A tyrosine on the target, bacterial RNA polymerase, lay at the middle of the site, where a loop and the second helix of a 65-residue minibinder met it through packing and hydrogen bonds. All structures and binding effects described here were computed, not measured.

Target sequence: MSNDFYITSILPHAGLIIKLCRAYTDSQQDFEDFYQEACLQIWKSRDAFQEKSKWSTWIYRITLNVCLTLNKRNKRRNNIPETLHEESEKNTAFKNEDLNLLYDAIKKLSETDRAIILLHLEENPYKEIAAIIGTSTNNIAVRINRIKKQLKILLDGKIN

Starting binder: SIDELFRMAGLWDESDPQGRRWRESGDPAYAAQQARTDSMTPDEDLDELRRNANAYNPHYLDDDQ

Predicted complex (target, then binder):
Amino acid sequence: MSNDFYITSILPHAGLIIKLCRAYTDSQQDFEDFYQEACLQIWKSRDAFQEKSKWSTWIYRITLNVCLTLNKRNKRRNNIPETLHEESEKNTAFKNEDLNLLYDAIKKLSETDRAIILLHLEENPYKEIAAIIGTSTNNIAVRINRIKKQLKILLDGKIN
Amino acid sequence: SIDELFRMAGLWDESDPQGRRWRESGDPAYAAQQARTDSMTPDEDLDELRRNANAYNPHYLDDDQ
């Protein structure tokens, strides 16, 4: 992959790519593997982009696909007992303790709802989230409301 | 507080006018969607998500078929 393509076409969107990759991984090594694979697949698919959506929508759908595929593969491999320290290496990208608790709660959501709320936190409008997820704006609105309630329950008693 | 965290993260209801508009619309389609969403299993959700993600990068997902 050329450095020009990475700098011009991937790096401006890296913030959400990183957050998606961290949400589906439990270690720094897995995160780096997911991020590198996402970038590779965005590169490989660049000529298939037909401008039927925003470039960011295209990138986020590819990233999500990579994360879901690799997470499925990693869950099969991680059934080996020698790697049972799943919570000892927290995927902590944030210095604020309350924000870390929020992202820990997000990781307890379903894989679909996790993607939806992360996109919402990145200030994507509901219409864009619906395009990325491949569902109706109405469904996104319903799910975000439910997710907010679930997160309050998950965080109850953990934040002052 | 949880409310302060939601405000900082942009999850507070006043930071989400789109969600408020849908909830306050009184639209029966919103209530019907709540029922449909509540009836879906996590596996059904995941299968739909993977299928929709494949629409933009079919070569990657075809490895799983």
């Amino acid at each position: 992959m050329s450095n020009d393509f990475y700098i011009t076409s991937i790096l401006p969107h890296a913030g959400l790519i990183i957050k998606l990759c961290r949400a589906y991984t439990d270690s720094q090594q897995d995160f780096e593997d997911f991020y590198q694979e996402a970038c590779l697949q965005i590169w490989k698919s660049r000529d298939a982009f037909q401008e039927k959506s925003k470039w960011s929508t295209w990138i986020y759908r590819i990233t999500l696909n990579v994360c879901l595929t690799l997470n499925k593969r990693n869950k099969r491999r991680n059934n080996i007992p020698e790697t049972l320290h799943e919570e000892s290496e927290k995927n902590t990208a944030f210095k604020n303790e309350d924000l870390n608790l929020l992202y820990d709660a997000i990781k307890k959501l379903s894989e679909t709802d996790r993607a939806i709320i992360l996109l919402h936190l990145e200030e994507n409008p509901y219409k864009e989230i619906a395009a990325i997820i491949g569902t109706s704006t109405n469904n996104i609105a319903v799910r975000i409301n439910r997710i907010k309630k679930q997160l309050k329950i998950l965080l109850d008693g953990k934040i002052n | 507080s949880i409310d302060e965290l939601f405000r900082m993260a942009g999850l507070w209801d006043e930071s989400d006018p789109q969600g408020r508009r849908w909830r306050e619309s009184g639209d029966p389609a919103y209530a019907a969607q709540q029922a449909r969403t509540d009836s879906m299993t996590p596996d059904e959700d995941l299968d739909e998500l993977r299928r929709n993600a494949n629409a933009y990068n079919p070569h990657y997902l075809d490895d799983d078929q």

Each round modified the best design so far, and only improvements were carried forward.

Round 1. The computed effect of p.Ala9Ile on binding was essentially null. Ala9, in binder helix 1, had only grazed target Leu102 and Leu121. The isoleucine variant could not be placed reliably, leaving no structural explanation.

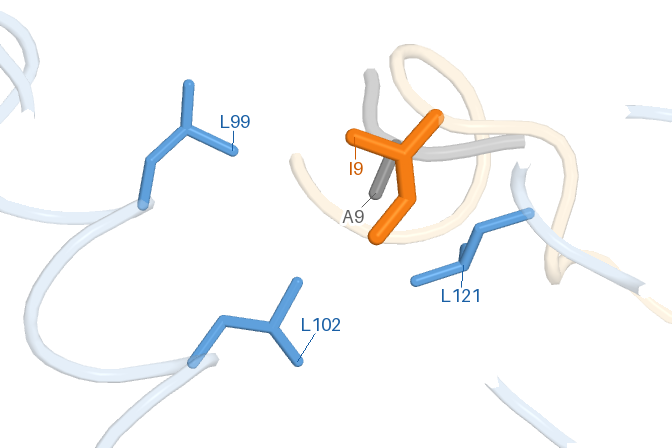
The p.Ala9Ile substitution, old side chain gray and new one orange, with target Leu99, Leu102 and Leu121 in blue. Here and below, any dashes link polar atoms that lie close in one sampled model; a bond that most other predictions lack is treated as absent in the text.

Round 2. Introducing p.Asp16Tyr + p.Asn57Glu left predicted affinity about unchanged. In the binder's loops, Asp16 had hydrogen-bonded to target Tyr126 and formed a salt bridge with Lys148, while Asn57 had rested on target Ile62. Tyrosine cannot supply that salt bridge, but the pose was too uncertain to show whether anything compensated.

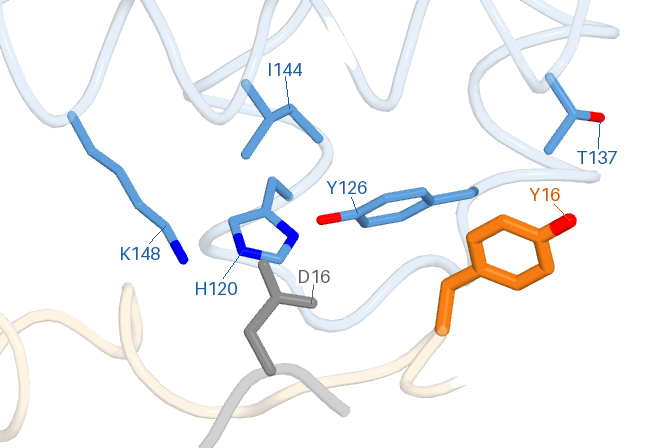
The p.Asp16Tyr substitution, laid onto the earlier pose, with target His120, Tyr126 and Lys148.

Round 3. After p.Gln18Glu, the binder was predicted to hold the target more tightly. This helix 2 position retained its packing and its hydrogen bond to the backbone of target Tyr126, but left Pro125. A carboxylate may have been a better acceptor than the amide, and may have suited nearby target Lys127. Glu18 was kept.

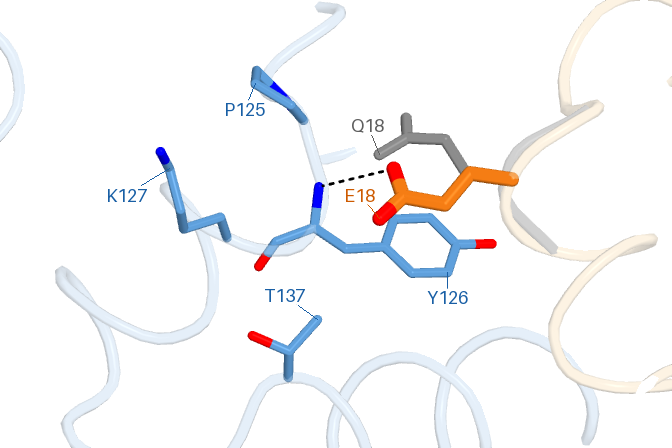
The p.Gln18Glu substitution with target Pro125, Tyr126 and Lys127.

Round 4. There was reason to expect stronger binding from p.Trp22Leu + p.Gln33Ala. In helix 2, leucine preserved tryptophan's contacts with target Tyr126 and Ala141, giving up Thr137 and Asn138. In helix 3, alanine stayed against target Asn138 and Asn139, without glutamine's hydrogen bond to Asn139 or contact with Val142. Elsewhere, binder Asp13 gained a salt bridge to target Lys148, and binder Arg23 a hydrogen bond to target Asn145. Smaller side chains perhaps let the helices settle better, though neither substitution was tested alone. Both were kept.

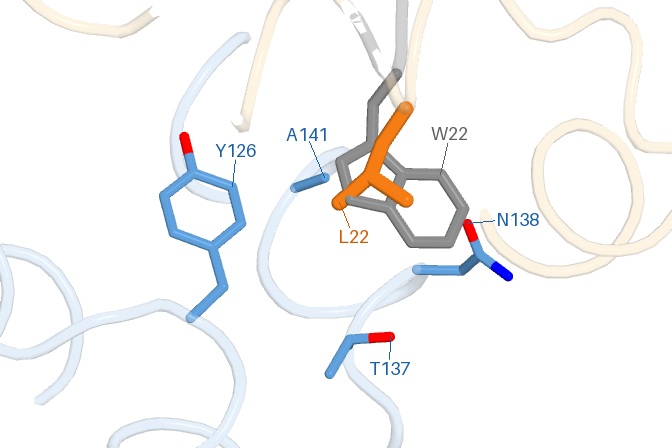
The p.Trp22Leu substitution with target Tyr126, Thr137, Asn138 and Ala141.

Round 5. In the p.Asp27Ala + p.Asp63His variant, modelled binding was weaker than in the best design so far. Both binder aspartates lay in loops, Asp27 brushing target Asn138 and Asp63 brushing target Thr69 and Arg76. Neither replacement made a lasting contact. Removing negative charge may have reduced attraction to a site rich in basic residues.

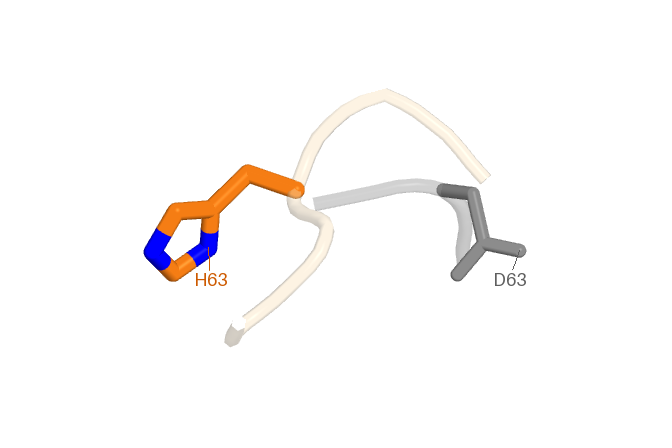
The p.Asp63His substitution, with the old binder laid onto the new pose.

Round 6. With p.Arg50Tyr, the predicted association seemed to hold. Arg50, in binder helix 4, had leaned on target Leu68 and Lys72, close to the lysine's positive charge. Tyrosine removed that like-charge pairing and also reached target Thr69, yet these apparent gains brought no advantage. Arg50 stayed.

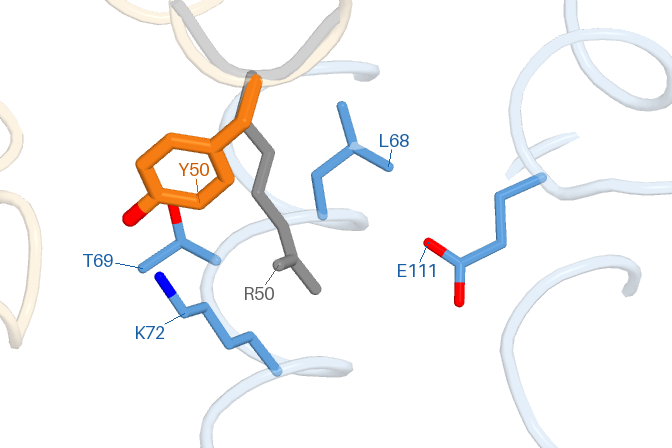
The p.Arg50Tyr substitution with target Leu68, Thr69 and Lys72.

Round 7. The computed effect of p.Tyr56Gln was roughly neutral. Both side chains lay against target Arg61 from helix 4. Glutamine exchanged a hydrogen bond to the backbone of target Ala131 for one to Arg61, plausibly an even trade.

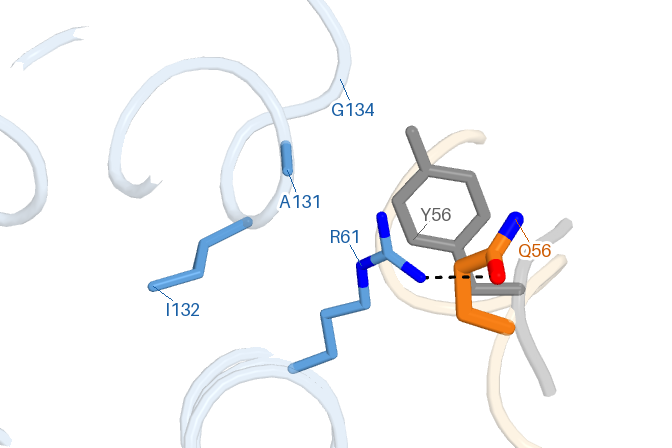
The p.Tyr56Gln substitution with target Arg61 and Ala131.

Round 8. Introducing p.Tyr30Gln + p.Ala53Tyr greatly decreased predicted affinity. In helix 3, Tyr30 had covered target Ala141 and Val142, whereas glutamine left this nonpolar patch and hydrogen-bonded to Asn138. In helix 4, Tyr53 extended alanine's contact with target Asn65 to Arg61 and Leu64. The uncovered patch, the bulky new ring or both could have been responsible.

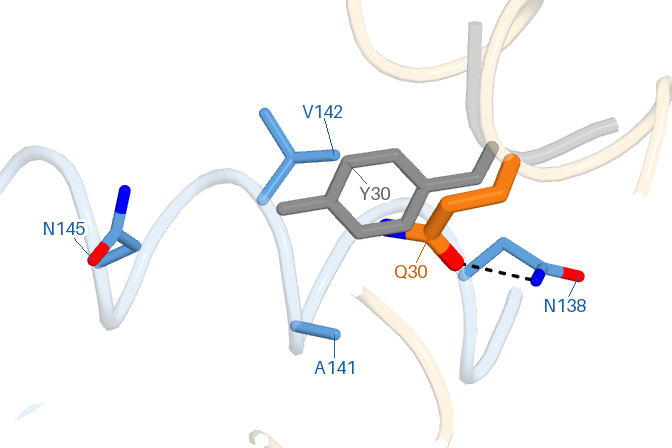
The p.Tyr30Gln substitution with target Asn138, Ala141 and Val142.

Round 9. After p.Glu18Asn, the modelled binder held on far more loosely. Asparagine lost the hydrogen bond to the backbone of target Tyr126 and scarcely reached that residue. Glutamine and glutamate, each a methylene longer, had both made the bond, which suggested that reach was essential here and charge an added benefit.

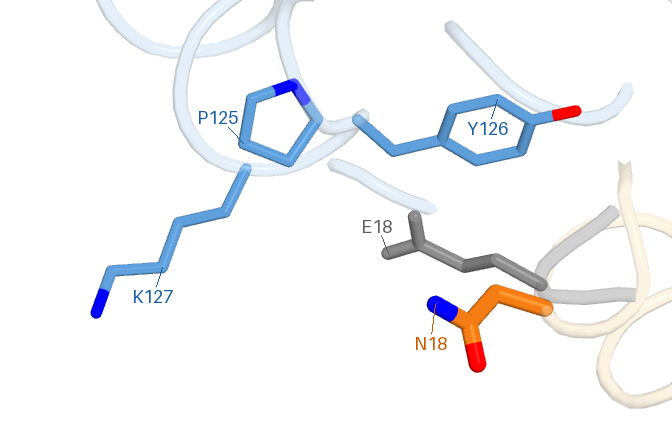
The p.Glu18Asn substitution with target Pro125, Tyr126 and Lys127.

Round 10. There was reason to expect weaker binding from p.Leu5Tyr + p.Arg23Thr. In helix 1, Leu5 had sat on target Asp98 and Leu99. Tyrosine met target Leu102 and Ile159 instead, and binder Met8 also came off Leu99. In helix 2, the shorter threonine lost arginine's hydrogen bond to target Asn145. Either disruption might have accounted for the decline.

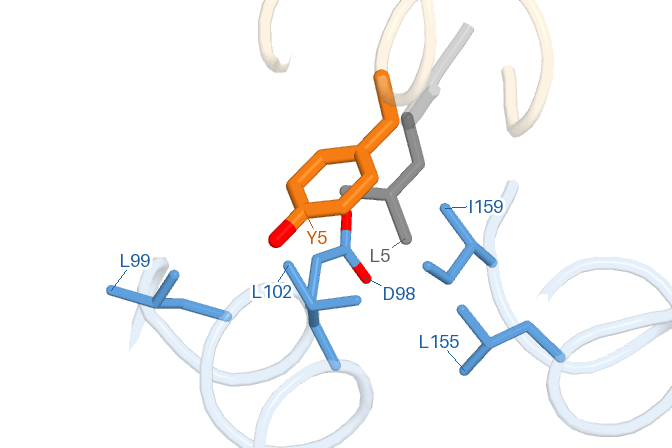
The p.Leu5Tyr substitution with target Asp98, Leu99, Leu102 and Ile159.

Round 11. In the p.Ala53Leu variant, predicted binding was stronger than in the best design so far. Alanine had touched only target Asn65, while leucine also reached Arg61 and Leu64, and binder Leu46 gained contact with target Leu68. Tyrosine had reached the same residues from position 53 in round 8, so the benefit may have depended on filling the space with a smaller, more adaptable side chain, although that round was confounded by its other substitution. Leu53 was kept.

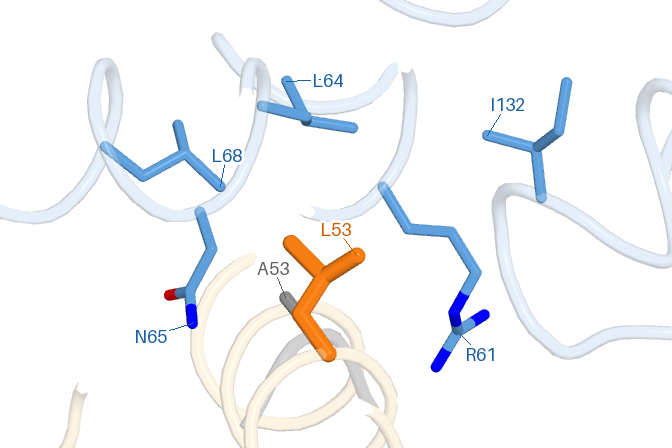
The p.Ala53Leu substitution with target Arg61, Leu64 and Asn65.

Round 12. With p.Tyr56Asn, the computed association appeared to hold. The binder's tyrosine had rested against target Trp58 and Arg61, and asparagine found no stable partner. The ring's packing therefore seemed to contribute little.

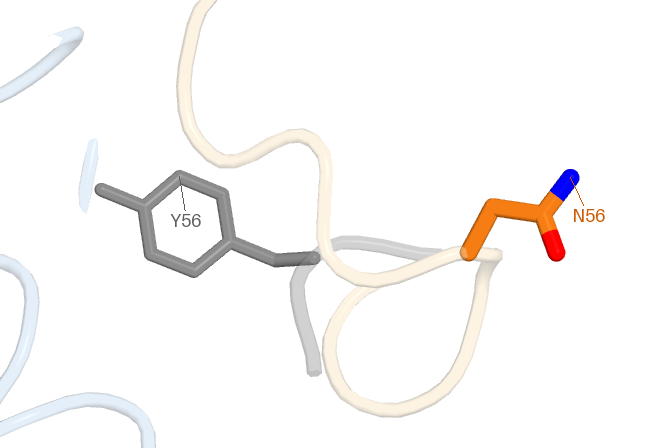
The p.Tyr56Asn substitution, with the old binder laid onto the new pose.

Round 13. The predicted effect of p.Leu53Tyr + p.Tyr60His was strongly unfavorable. Tyr53 retained leucine's partners and hydrogen-bonded to the backbone of target Ile132, but its helix 4 neighbors Leu46, Leu49 and Asn52 all lost contacts. In the following loop, Tyr60 had spanned target Gln41, Asn65, Val66 and Thr69, of which histidine kept only Asn65. Both Tyr53 variants had now fared badly, consistent with crowding, but each had also lost a tyrosine elsewhere.

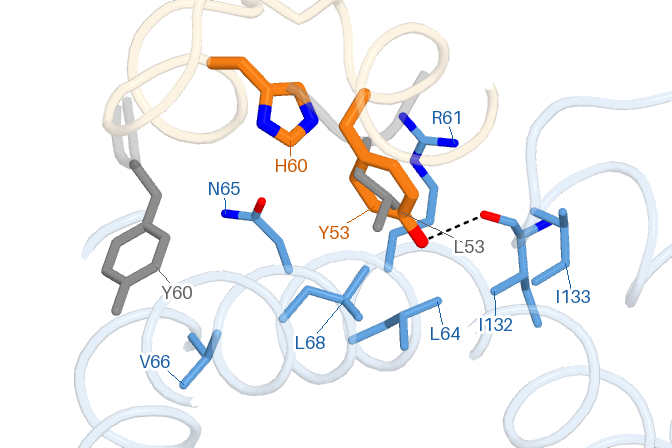
The p.Leu53Tyr + p.Tyr60His substitutions with target Arg61, Leu64, Asn65, Val66 and Ile132.

Round 14. Introducing p.Trp12Ser increased predicted affinity. At this loop position, both side chains only skimmed target Lys148, so direct contacts did not explain the gain. Binder Asp3 acquired a salt bridge to target Lys152, possibly because the smaller residue let helix 1 shift. Ser12 was kept.

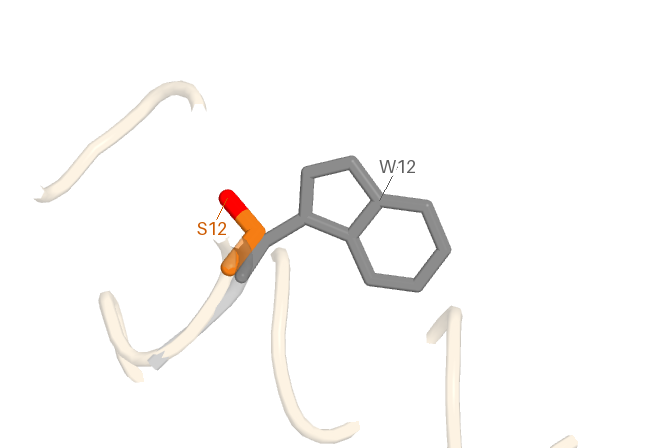
The p.Trp12Ser substitution in close-up.

Round 15. After p.Tyr56Asn, now tested alongside Ser12, the binder was predicted to hold on about as tightly as before. Packing against target Arg61 dwindled to a glancing touch, while binder Leu61 picked up target Glu37, Gln41 and Val66. The ring again looked dispensable, though Tyr56 stayed.

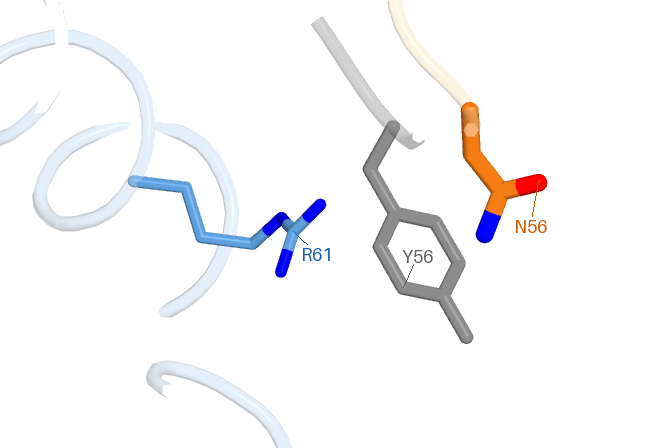
The p.Tyr56Asn substitution with target Arg61.

Round 16. Binding was expected to be neither stronger nor weaker with p.His59Thr. The loop histidine had made no persistent contact, and threonine merely brushed target Asn65 and Thr69, probably too lightly to matter.

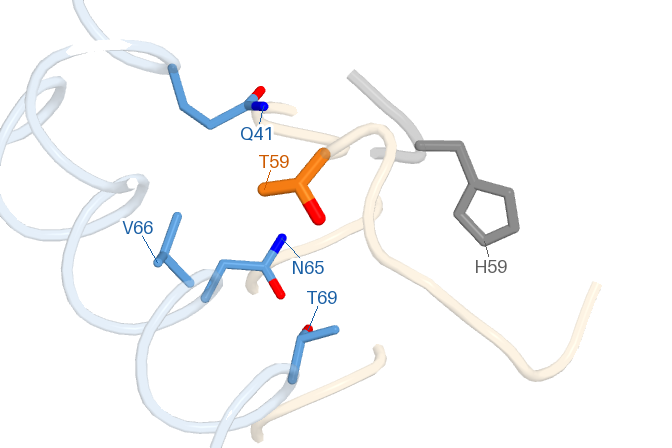
The p.His59Thr substitution, old binder laid onto the new pose, with target Asn65 and Thr69.

Round 17. With p.Phe6Tyr + p.Leu11Lys, the modelled association seemed to deteriorate. Phe6, in helix 1, had lain along target Lys148 and Lys152, whereas tyrosine met Asn160. Leu11, in the next loop, had nestled against target Leu102, Leu121 and Lys148, with a backbone hydrogen bond to the last. Lysine kept none of this. A positive charge probably suited neither the leucines nor the neighboring target lysine, but the substitutions were not separated.

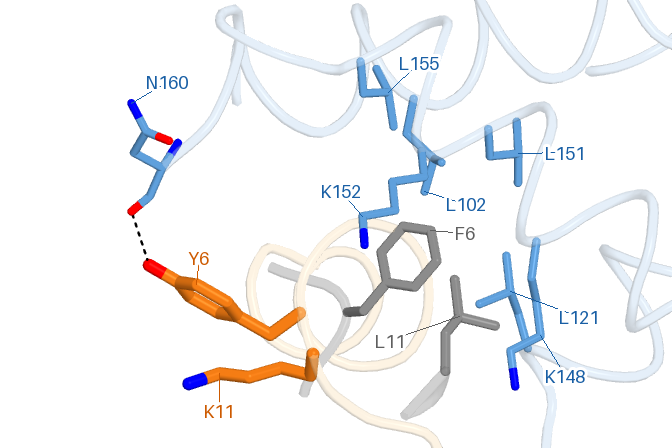
The p.Phe6Tyr + p.Leu11Lys substitutions with target Leu102, Leu121, Lys148, Lys152 and Asn160.

The best design overall came from round 14 and carried p.Trp12Ser + p.Gln18Glu + p.Trp22Leu + p.Gln33Ala + p.Ala53Leu. It was predicted to bind far better than the start, with a confidently modelled interface.

Final binder: SIDELFRMAGLSDESDPEGRRLRESGDPAYAAAQARTDSMTPDEDLDELRRNLNAYNPHYLDDDQ

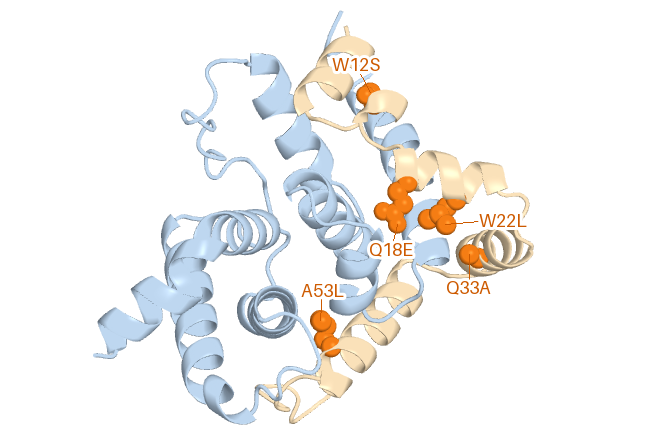
The final complex, target pale blue and binder pale orange, with side chains that differ from the start as orange spheres.

The predictions favored a side chain at binder position 18 long enough to hydrogen-bond to the backbone of target Tyr126, with glutamate the best of those tried. They also favored leucine at 53 against target Arg61, Leu64 and Asn65, serine over tryptophan at 12, and smaller residues at 22 and 33 taken together.

Paired substitutions gave less direct support for keeping nonpolar packing at binder Leu5, Phe6 and Leu11, the rings of Tyr30 and Tyr60, the long hydrogen-bond donor Arg23, and the acidic Asp27 and Asp63. Binder Asp38 and Asp45 formed salt bridges with target Arg146 and Arg143, respectively, but were never varied. Binder positions 50, 56 and 59 tolerated the replacements tried. The predictions argued against shortening position 18 and, more tentatively, against tyrosine at 53 or a positive charge at 11.